Target, an antibiotic biosynthesis monooxygenase from Actinomycetota: MIVVTEHRAGDDFLAPATQLLEVLAAAEGFISGQVGRSPDEPDIWIVSTRWRDVGSMRRGFGSFDAKVAAAPVMLSASDRVSAYEVLVQATPGELVDRSSDRA

Starting nanobody, numbered sequentially along the chain: QVQLQESGGGLVQPGGSLRLSCAASGDVDSIYFEGWYRQSPGKQRELVATIVGDDYTNHVYSVKGRFTISRENAKNAWYLQMNSLKPEDTGVYYCHAFSLTFGHSWGQGTQVTVSS

Predicted structure:
Amino acid sequence: MIVVTEHRAGDDFLAPATQLLEVLAAAEGFISGQVGRSPDEPDIWIVSTRWRDVGSMRRGFGSFDAKVAAAPVMLSASDRVSAYEVLVQATPGELVDRSSDRA
Amino acid sequence: QVQLQESGGGLVQPGGSLRLSCAASGDVDSIYFEGWYRQSPGKQRELVATIVGDDYTNHVYSVKGRFTISRENAKNAWYLQMNSLKPEDTGVYYCHAFSLTFGHSWGQGTQVTVSS
């Protein structure tokens, strides 16, 4: 599973977004996460996380500590869909079909 | 999916009060945030209040101290108590839920009119 949110915010976004990733990174089934900012539109940010499955993502985000950390971050999230199945994944020299993420 | 239905809107005089209700059905356990938005004539939809966790709430500065959001978990419902209403509070009020799995869900909207 991938969760990606887009935000319009100032430079003060980085600290709460970092805190959210720190909390989520301790959760079972967390794979990776990133906070990014557009170099051409520096008030546009993303928060991206990768999870083993839907269950681990829901438990990770659903913890009390995660919800407290997420509150200052997710209020600025755009109206876009945030959760995605991973259907294809590539690593250096390799391409993998991930159609089983729904399981 | 999450389905939302608002109630409790209406016409009220300045200084009056209204209580809006939102009933949620469907995949209610997937809800990550609950809240209320409003849309005034000629404006974009704006956040009014949201609730995260048992004791954590956020309110937009323009309504802080006048509006209170609350949640009743046994009924899968949340409420907006609106006090000291002003003509500028006039608009369509939407209940909102955000699910990381299913995305944003919106009610149909309920009209609130504050007129002198």

All structures and binding effects were predicted by computation, and none was measured.

## Round 1: Thr101Pro and His104Glu

Thr101Pro and His104Glu, both in CDR3, together underperformed the starting design in silico. Thr101 had only grazed target Ala83, whereas His104 had hydrogen-bonded to the backbone of target Ser78 and packed against Asp79. The variant could not be placed reliably. Glutamate may have been repelled by that aspartate, or proline may have constrained the loop.

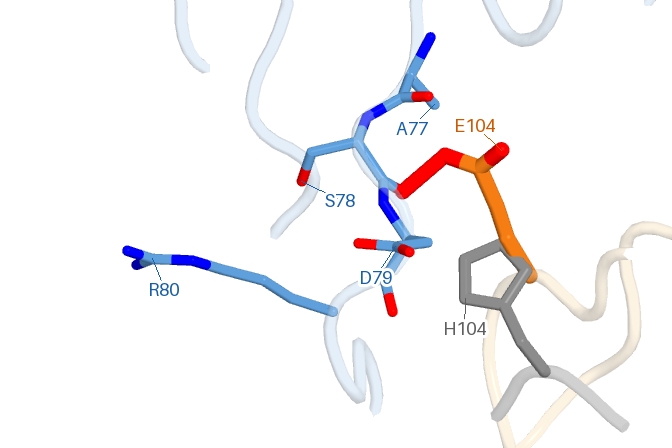
His104Glu near target Ser78 and Asp79, with the old side chain gray, the new one orange and target residues blue. Here and below, any dashes link polar atoms that lie close in one sampled model; a bond that most other predictions lack is treated as absent in the text.

## Round 2: His104Tyr

His104Tyr alone also ranked lower than the starting design, and its binding geometry was uncertain. Both replacements tried here removed the imidazole, suggesting that its compact shape and hydrogen bonding suited the target loop around Ser78.

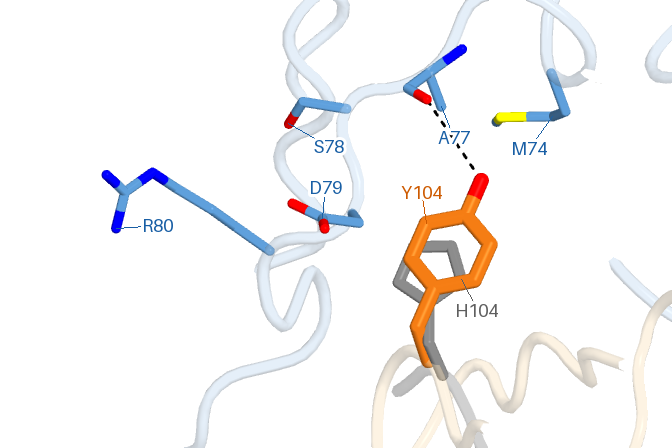
His104Tyr beside target residues Ala77 to Arg80.

## Round 3: Tyr32Met

Tyr32Met in CDR1 gave a large predicted gain and became the incumbent. Tyr32 had packed against target Phe61, Lys67 and Ala70, with hydrogen bonds to Lys67 and the Phe61 backbone. Of these, methionine kept only the Phe61 packing, and binder Leu100 lost its backbone bond to target Ala83. However, binder Val52 and Tyr56 now reached target Phe64, and Leu100 reached target Val3. The slimmer, flexible side chain may have let the neighboring loops settle more favorably.

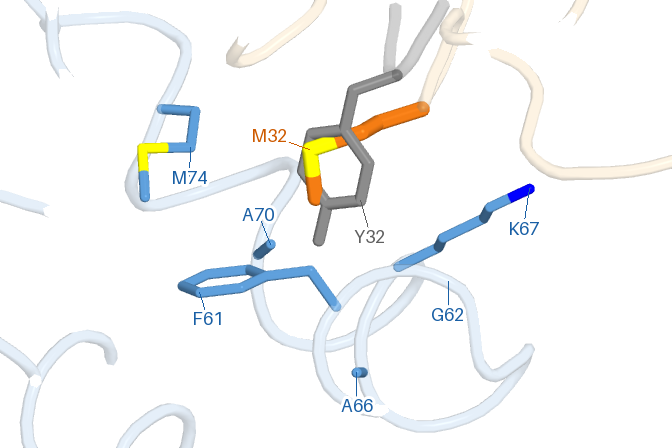
Tyr32Met among target Phe61, Lys67 and Ala70.

## Round 4: Val52Leu and Leu100Gln

Combining Val52Leu in CDR2 with Leu100Gln in CDR3 produced a large predicted loss. Val52 had rested on target Phe64, Lys67 and Val68, and Leu100 on target Val3, Phe61 and Ser82. No dependable arrangement emerged. Extra bulk at 52 or a polar amide at 100 could each have disturbed this largely nonpolar packing.

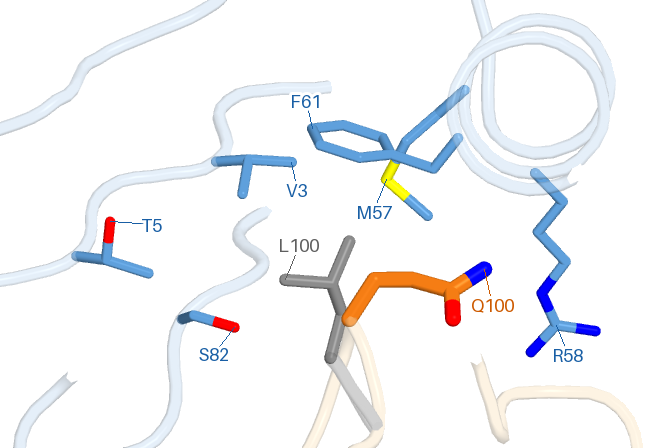
Leu100Gln near target Val3, Phe61 and Ser82.

## Round 5: Tyr56Lys and Phe98Tyr

Tyr56Lys in CDR2 and Phe98Tyr in CDR3 jointly outperformed the incumbent in silico and were carried forward. Lys56 gave up the tyrosine's packing on target Phe64 and Val68, while Tyr98 retained the phenylalanine's contacts with target Met74 and Ala77. Binder Asp54 and Thr57 now met Phe64, and the Gly53 backbone bonded to target Lys67, although His104 lost a bond to the Met74 backbone. CDR2 may have seated better, but neither replacement could be credited alone.

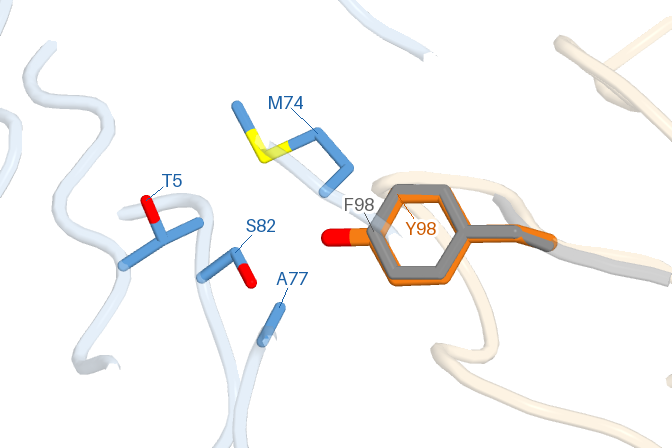
Phe98Tyr next to target Met74 and Ala77.

## Round 6: Thr57Met

Thr57Met in CDR2 was predicted to destabilize the complex. Methionine still packed on target Phe64, but binder Asp54 no longer did, and binder Met32 and Gly53 lost contact with target Lys67. The longer side chain may have displaced its neighbors.

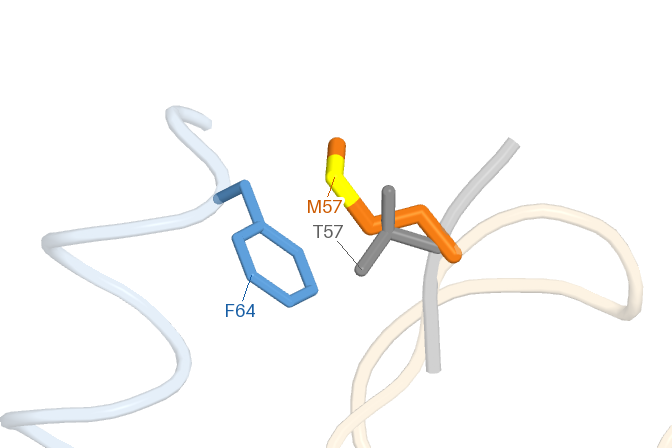
Thr57Met beside target Phe64.

## Round 7: Phe102Arg

Phe102Arg in CDR3 left the ranking essentially unchanged and was not kept. Neither side chain touched the target consistently, which probably explains why such different chemistry was tolerated.

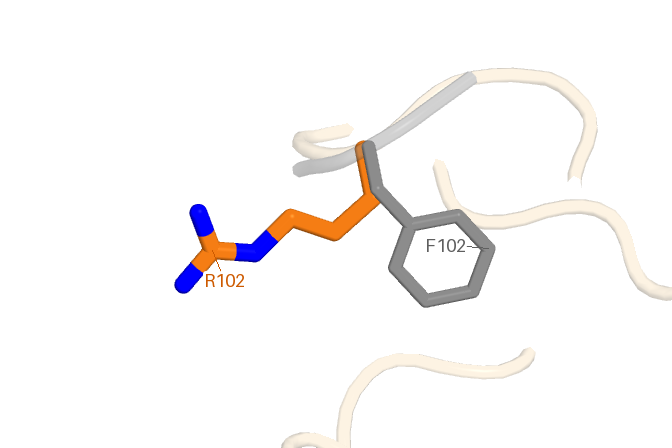
Phe102Arg, with no target residue close enough to be drawn.

## Round 8: Phe33Asp and Asp54Gln

With Phe33Asp in CDR1 and Asp54Gln in CDR2, the design ranked far lower. Phe33 had covered target Ala71, Met74 and Leu75, and Asp54 had leaned on target Phe64. The variant's position was unresolved. A carboxylate is a poor match for that hydrophobic helical patch, although the change at 54 may also have contributed.

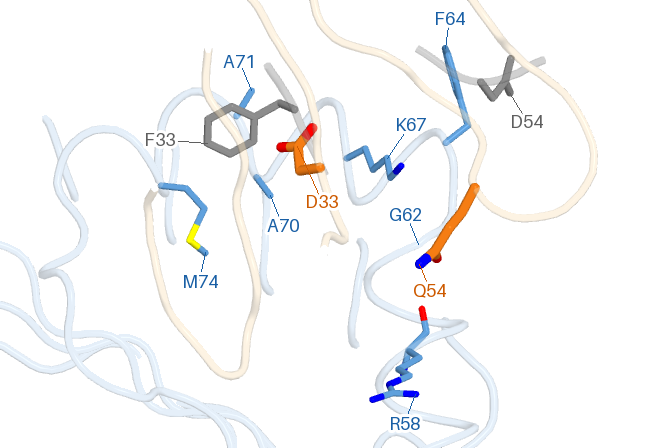
Phe33Asp and Asp54Gln with target residues including Phe64, Ala71 and Met74.

## Round 9: Phe33Val and Val52Met

Phe33Val paired with Val52Met underperformed severely in silico and yielded no reliable binding mode. Both positions stayed hydrophobic, so that property alone appeared insufficient. Valine may have been too small to span target Ala71, Met74 and Leu75, or methionine too long for the space beside target Val68.

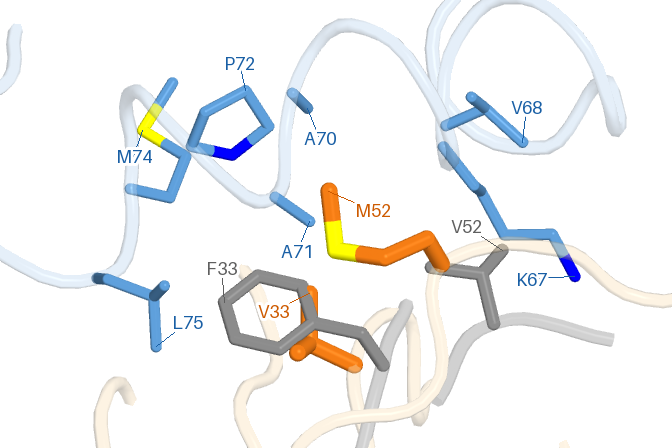
Val52Met and Phe33Val laid onto the earlier design's pose, near target Val68, Ala71 and Leu75.

## Round 10: Ser99Ile

Ser99Ile in CDR3 was roughly neutral in the predictions, and the incumbent stayed. Neither serine nor isoleucine engaged the target steadily. Adjacent Leu100 picked up packing on target Met57, without evident benefit.

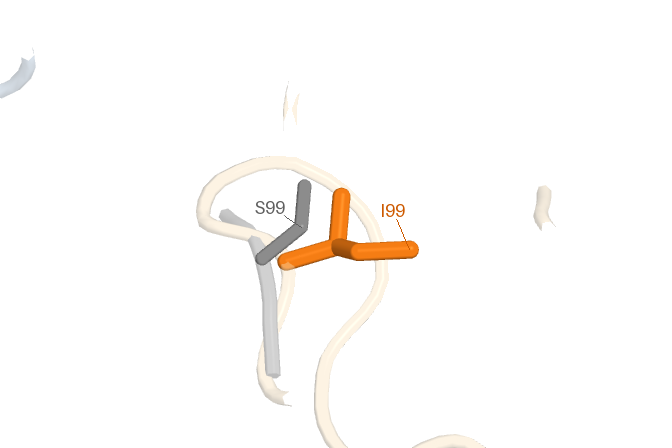
Ser99Ile, with no target residue near enough to be shown.

## Round 11: Phe33Ile and Asp54Glu

A large predicted loss followed Phe33Ile with Asp54Glu. Isoleucine kept target Ala71 and Leu75 but missed Met74, and glutamate only brushed target Phe64. Binder Thr50 gained packing on Leu75, but Leu47 lost it, while binder Met32 left target Lys67 and Val52 left Phe64. Poorer fit at either position could have loosened the surrounding interface.

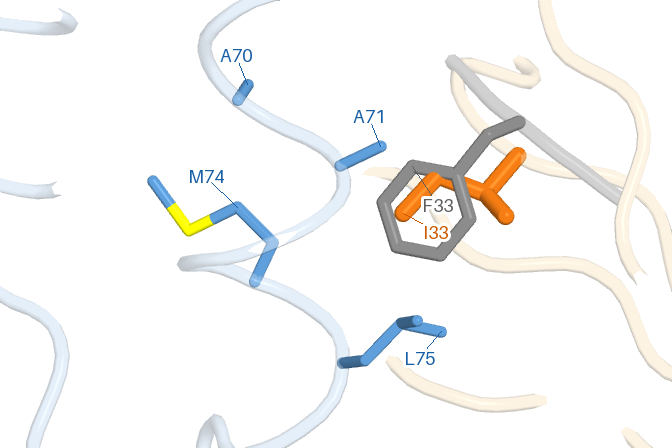
Phe33Ile facing target Ala71, Met74 and Leu75.

## Round 12: Val52Tyr

Val52Tyr on its own was predicted to destabilize the complex strongly. Tyrosine retained target Val68 and reached Ala71, but abandoned Phe64 and Lys67. Binder Met32 and Gly53 also lost Lys67, and binder His59 lost Val68. Together with the leucine and methionine variants, this suggested little room for anything larger than valine.

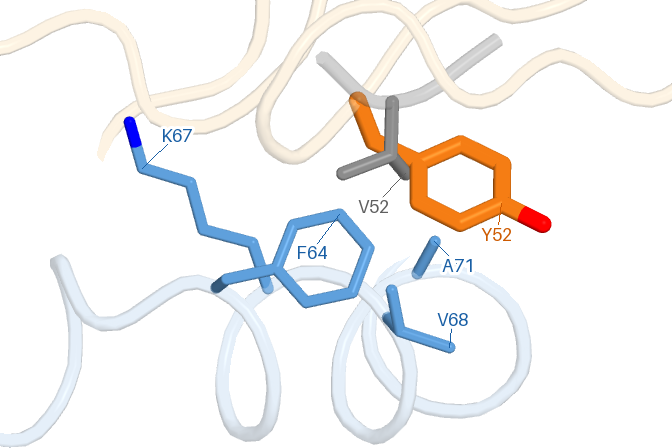
Val52Tyr among target Phe64, Lys67, Val68 and Ala71.

## Round 13: Ser99Val and Thr101Ala

The CDR3 pair Ser99Val and Thr101Ala ranked higher and became the new incumbent. Position 99 still had no persistent target contact, but Ala101, unlike threonine, hydrogen-bonded through its backbone to target Ser82. Binder Ser30 gained a hydrogen bond to target Arg58, and Leu100 gained packing on Arg58 while losing target Val3. A smaller residue at 101 may have let the backbone approach more closely, though valine could also have reshaped the loop.

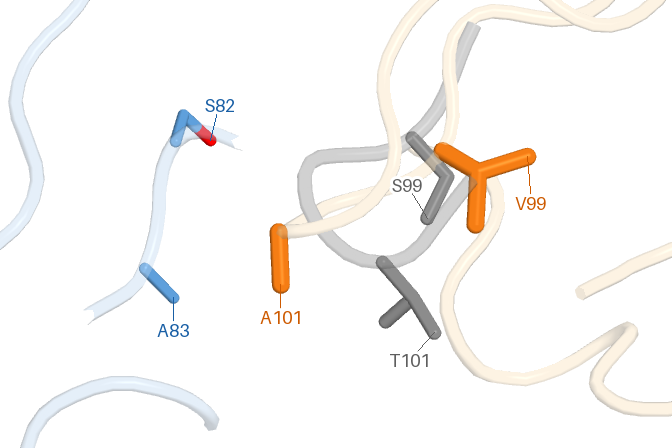
Thr101Ala and Ser99Val near target Ser82 and Ala83.

## Round 14: Phe33Tyr and Phe102Tyr

Phe33Tyr together with Phe102Tyr ranked far below the incumbent, and no trustworthy complex was obtained. Phe102 had only skimmed target Arg80 and Val81, whereas Phe33 had packed on target Ala71, Met74 and Leu75. A hydroxyl on that nonpolar patch was the likelier cause, but it was not tested alone.

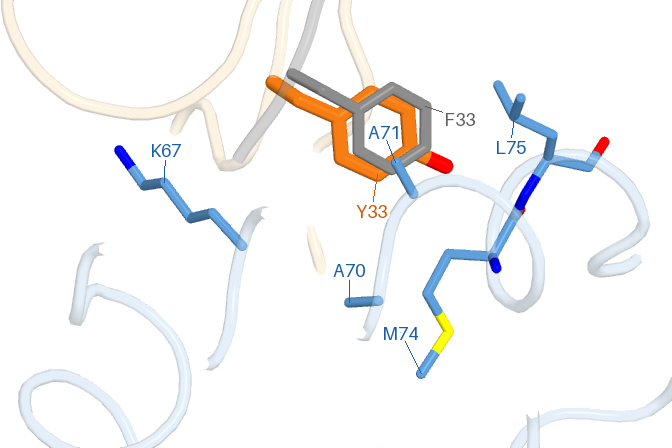
Phe33Tyr near target Ala71, Met74 and Leu75.

## Round 15: Glu34Met

Glu34Met in CDR1 brought a predicted loss. Neither residue made lasting contact with the target, yet binder Met32 and Gly53 lost target Lys67, and Val52 lost target Phe64. The effect was presumably indirect, and the contacts did not reveal its origin.

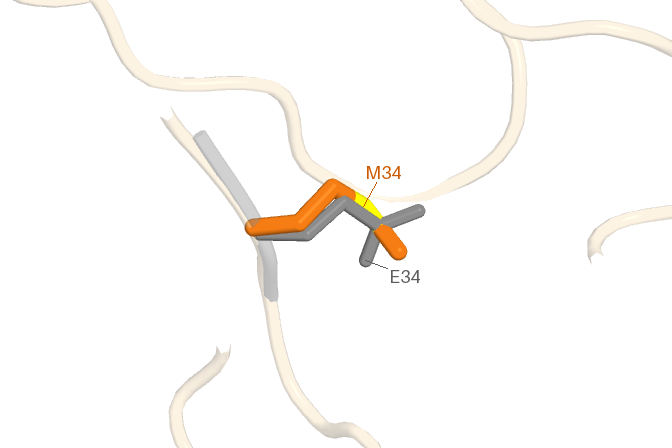
Glu34Met, with no target residue within drawing distance.

## Round 16: Phe33His

Phe33His underperformed by a wide margin in silico, leaving the binding geometry undefined. As a lone replacement, it isolated the importance of position 33. The smaller, more polar ring probably could not reproduce phenylalanine's packing on target Ala71, Met74 and Leu75.

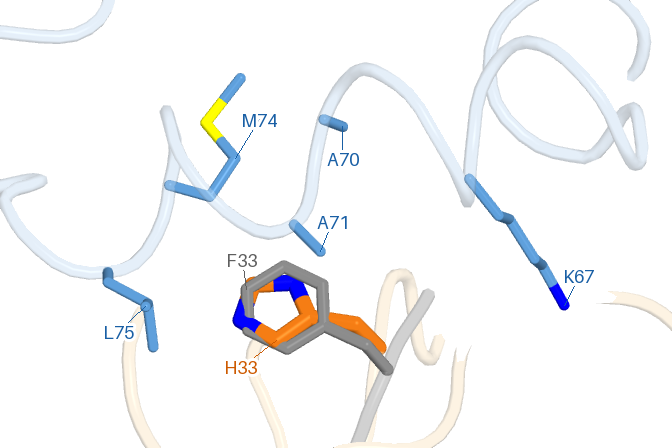
Phe33His alongside target Ala71, Met74 and Leu75.

## Round 17: Phe102Arg

Phe102Arg, repeated on the newer incumbent, again ranked about level and was not adopted. Like phenylalanine, arginine made only glancing contact with target Arg80 and Val81, consistent with a peripheral position.

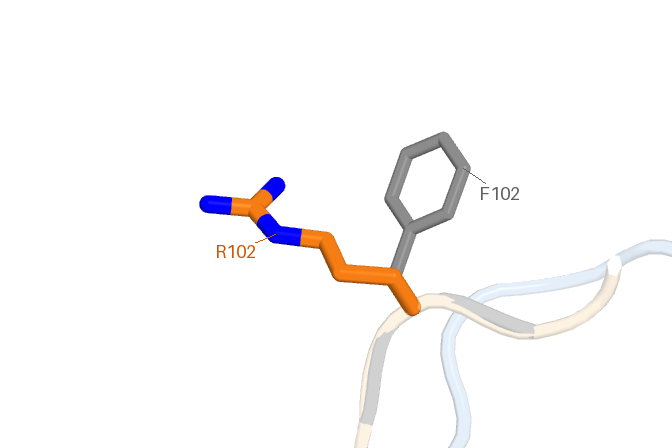
Phe102Arg, shown without target residues because none lies close enough.

## Round 18: Phe33Tyr and Thr57Val

Phe33Tyr with Thr57Val caused a large predicted loss. The variant had no credible placement, so the fate of the Phe33 packing and of Thr57's contact with target Phe64 was unknown. Phe33Tyr was shared with round 14, again pointing to the hydroxyl, although valine was not excluded.

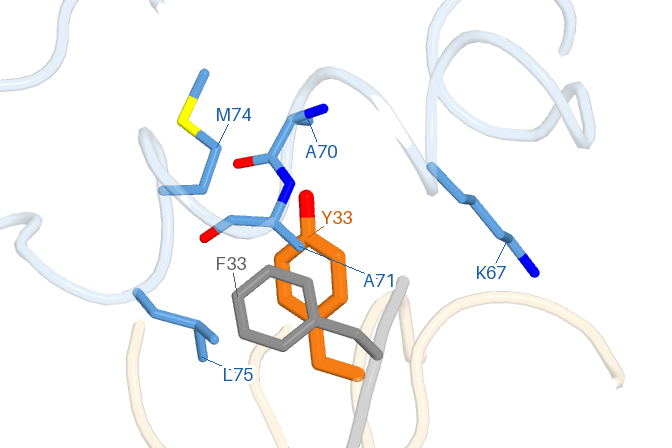
Phe33Tyr with target Lys67, Ala70, Ala71, Met74 and Leu75.

## Final design and target preferences

The best design was the round 13 incumbent, carrying Tyr32Met, Tyr56Lys, Phe98Tyr, Ser99Val and Thr101Ala. It ranked far higher than the start, with a confidently modelled interface.

Final sequence: QVQLQESGGGLVQPGGSLRLSCAASGDVDSIMFEGWYRQSPGKQRELVATIVGDDKTNHVYSVKGRFTISRENAKNAWYLQMNSLKPEDTGVYYCHAYVLAFGHSWGQGTQVTVSS

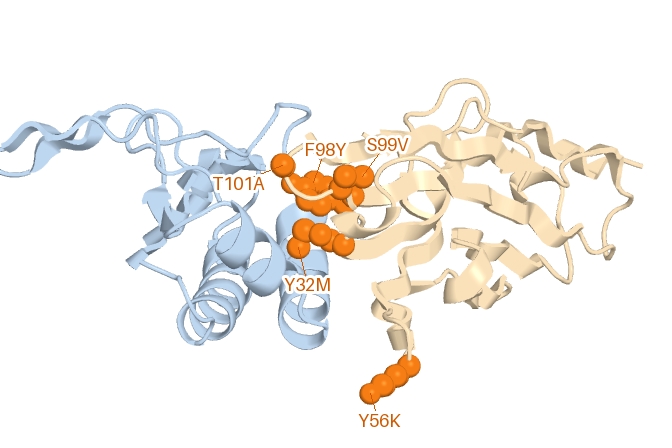
The whole final complex, with the target pale blue, the binder pale orange and side chains that differ from the start as orange spheres.

The predictions favored close, mostly nonpolar packing on the target's helical surface. They preferred phenylalanine at binder position 33, over target Ala71, Met74 and Leu75, compact valine at 52, against target Phe64, Lys67 and Val68, and flexible methionine at 32, against target Phe61 and Lys67. Short side chains at binder 54 and 57 flanked Phe64, while the Gly53 backbone bonded to Lys67. Binder Leu47, His59 and Tyr61 extended the packing across target Val68, Pro72 and Leu75.

In CDR3, the favored design had an aromatic ring at 98 on target Met74 and Ala77, leucine at 100 on target Arg58 and Phe61, a small residue at 101 with its backbone bonded to target Ser82, and histidine at 104, now contacting target Leu75 and the Ala77 backbone. Positions 99 and 102 appeared more tolerant. The predictions argued against replacing Phe33 or His104, enlarging Val52, or placing methionine at 34 or 57.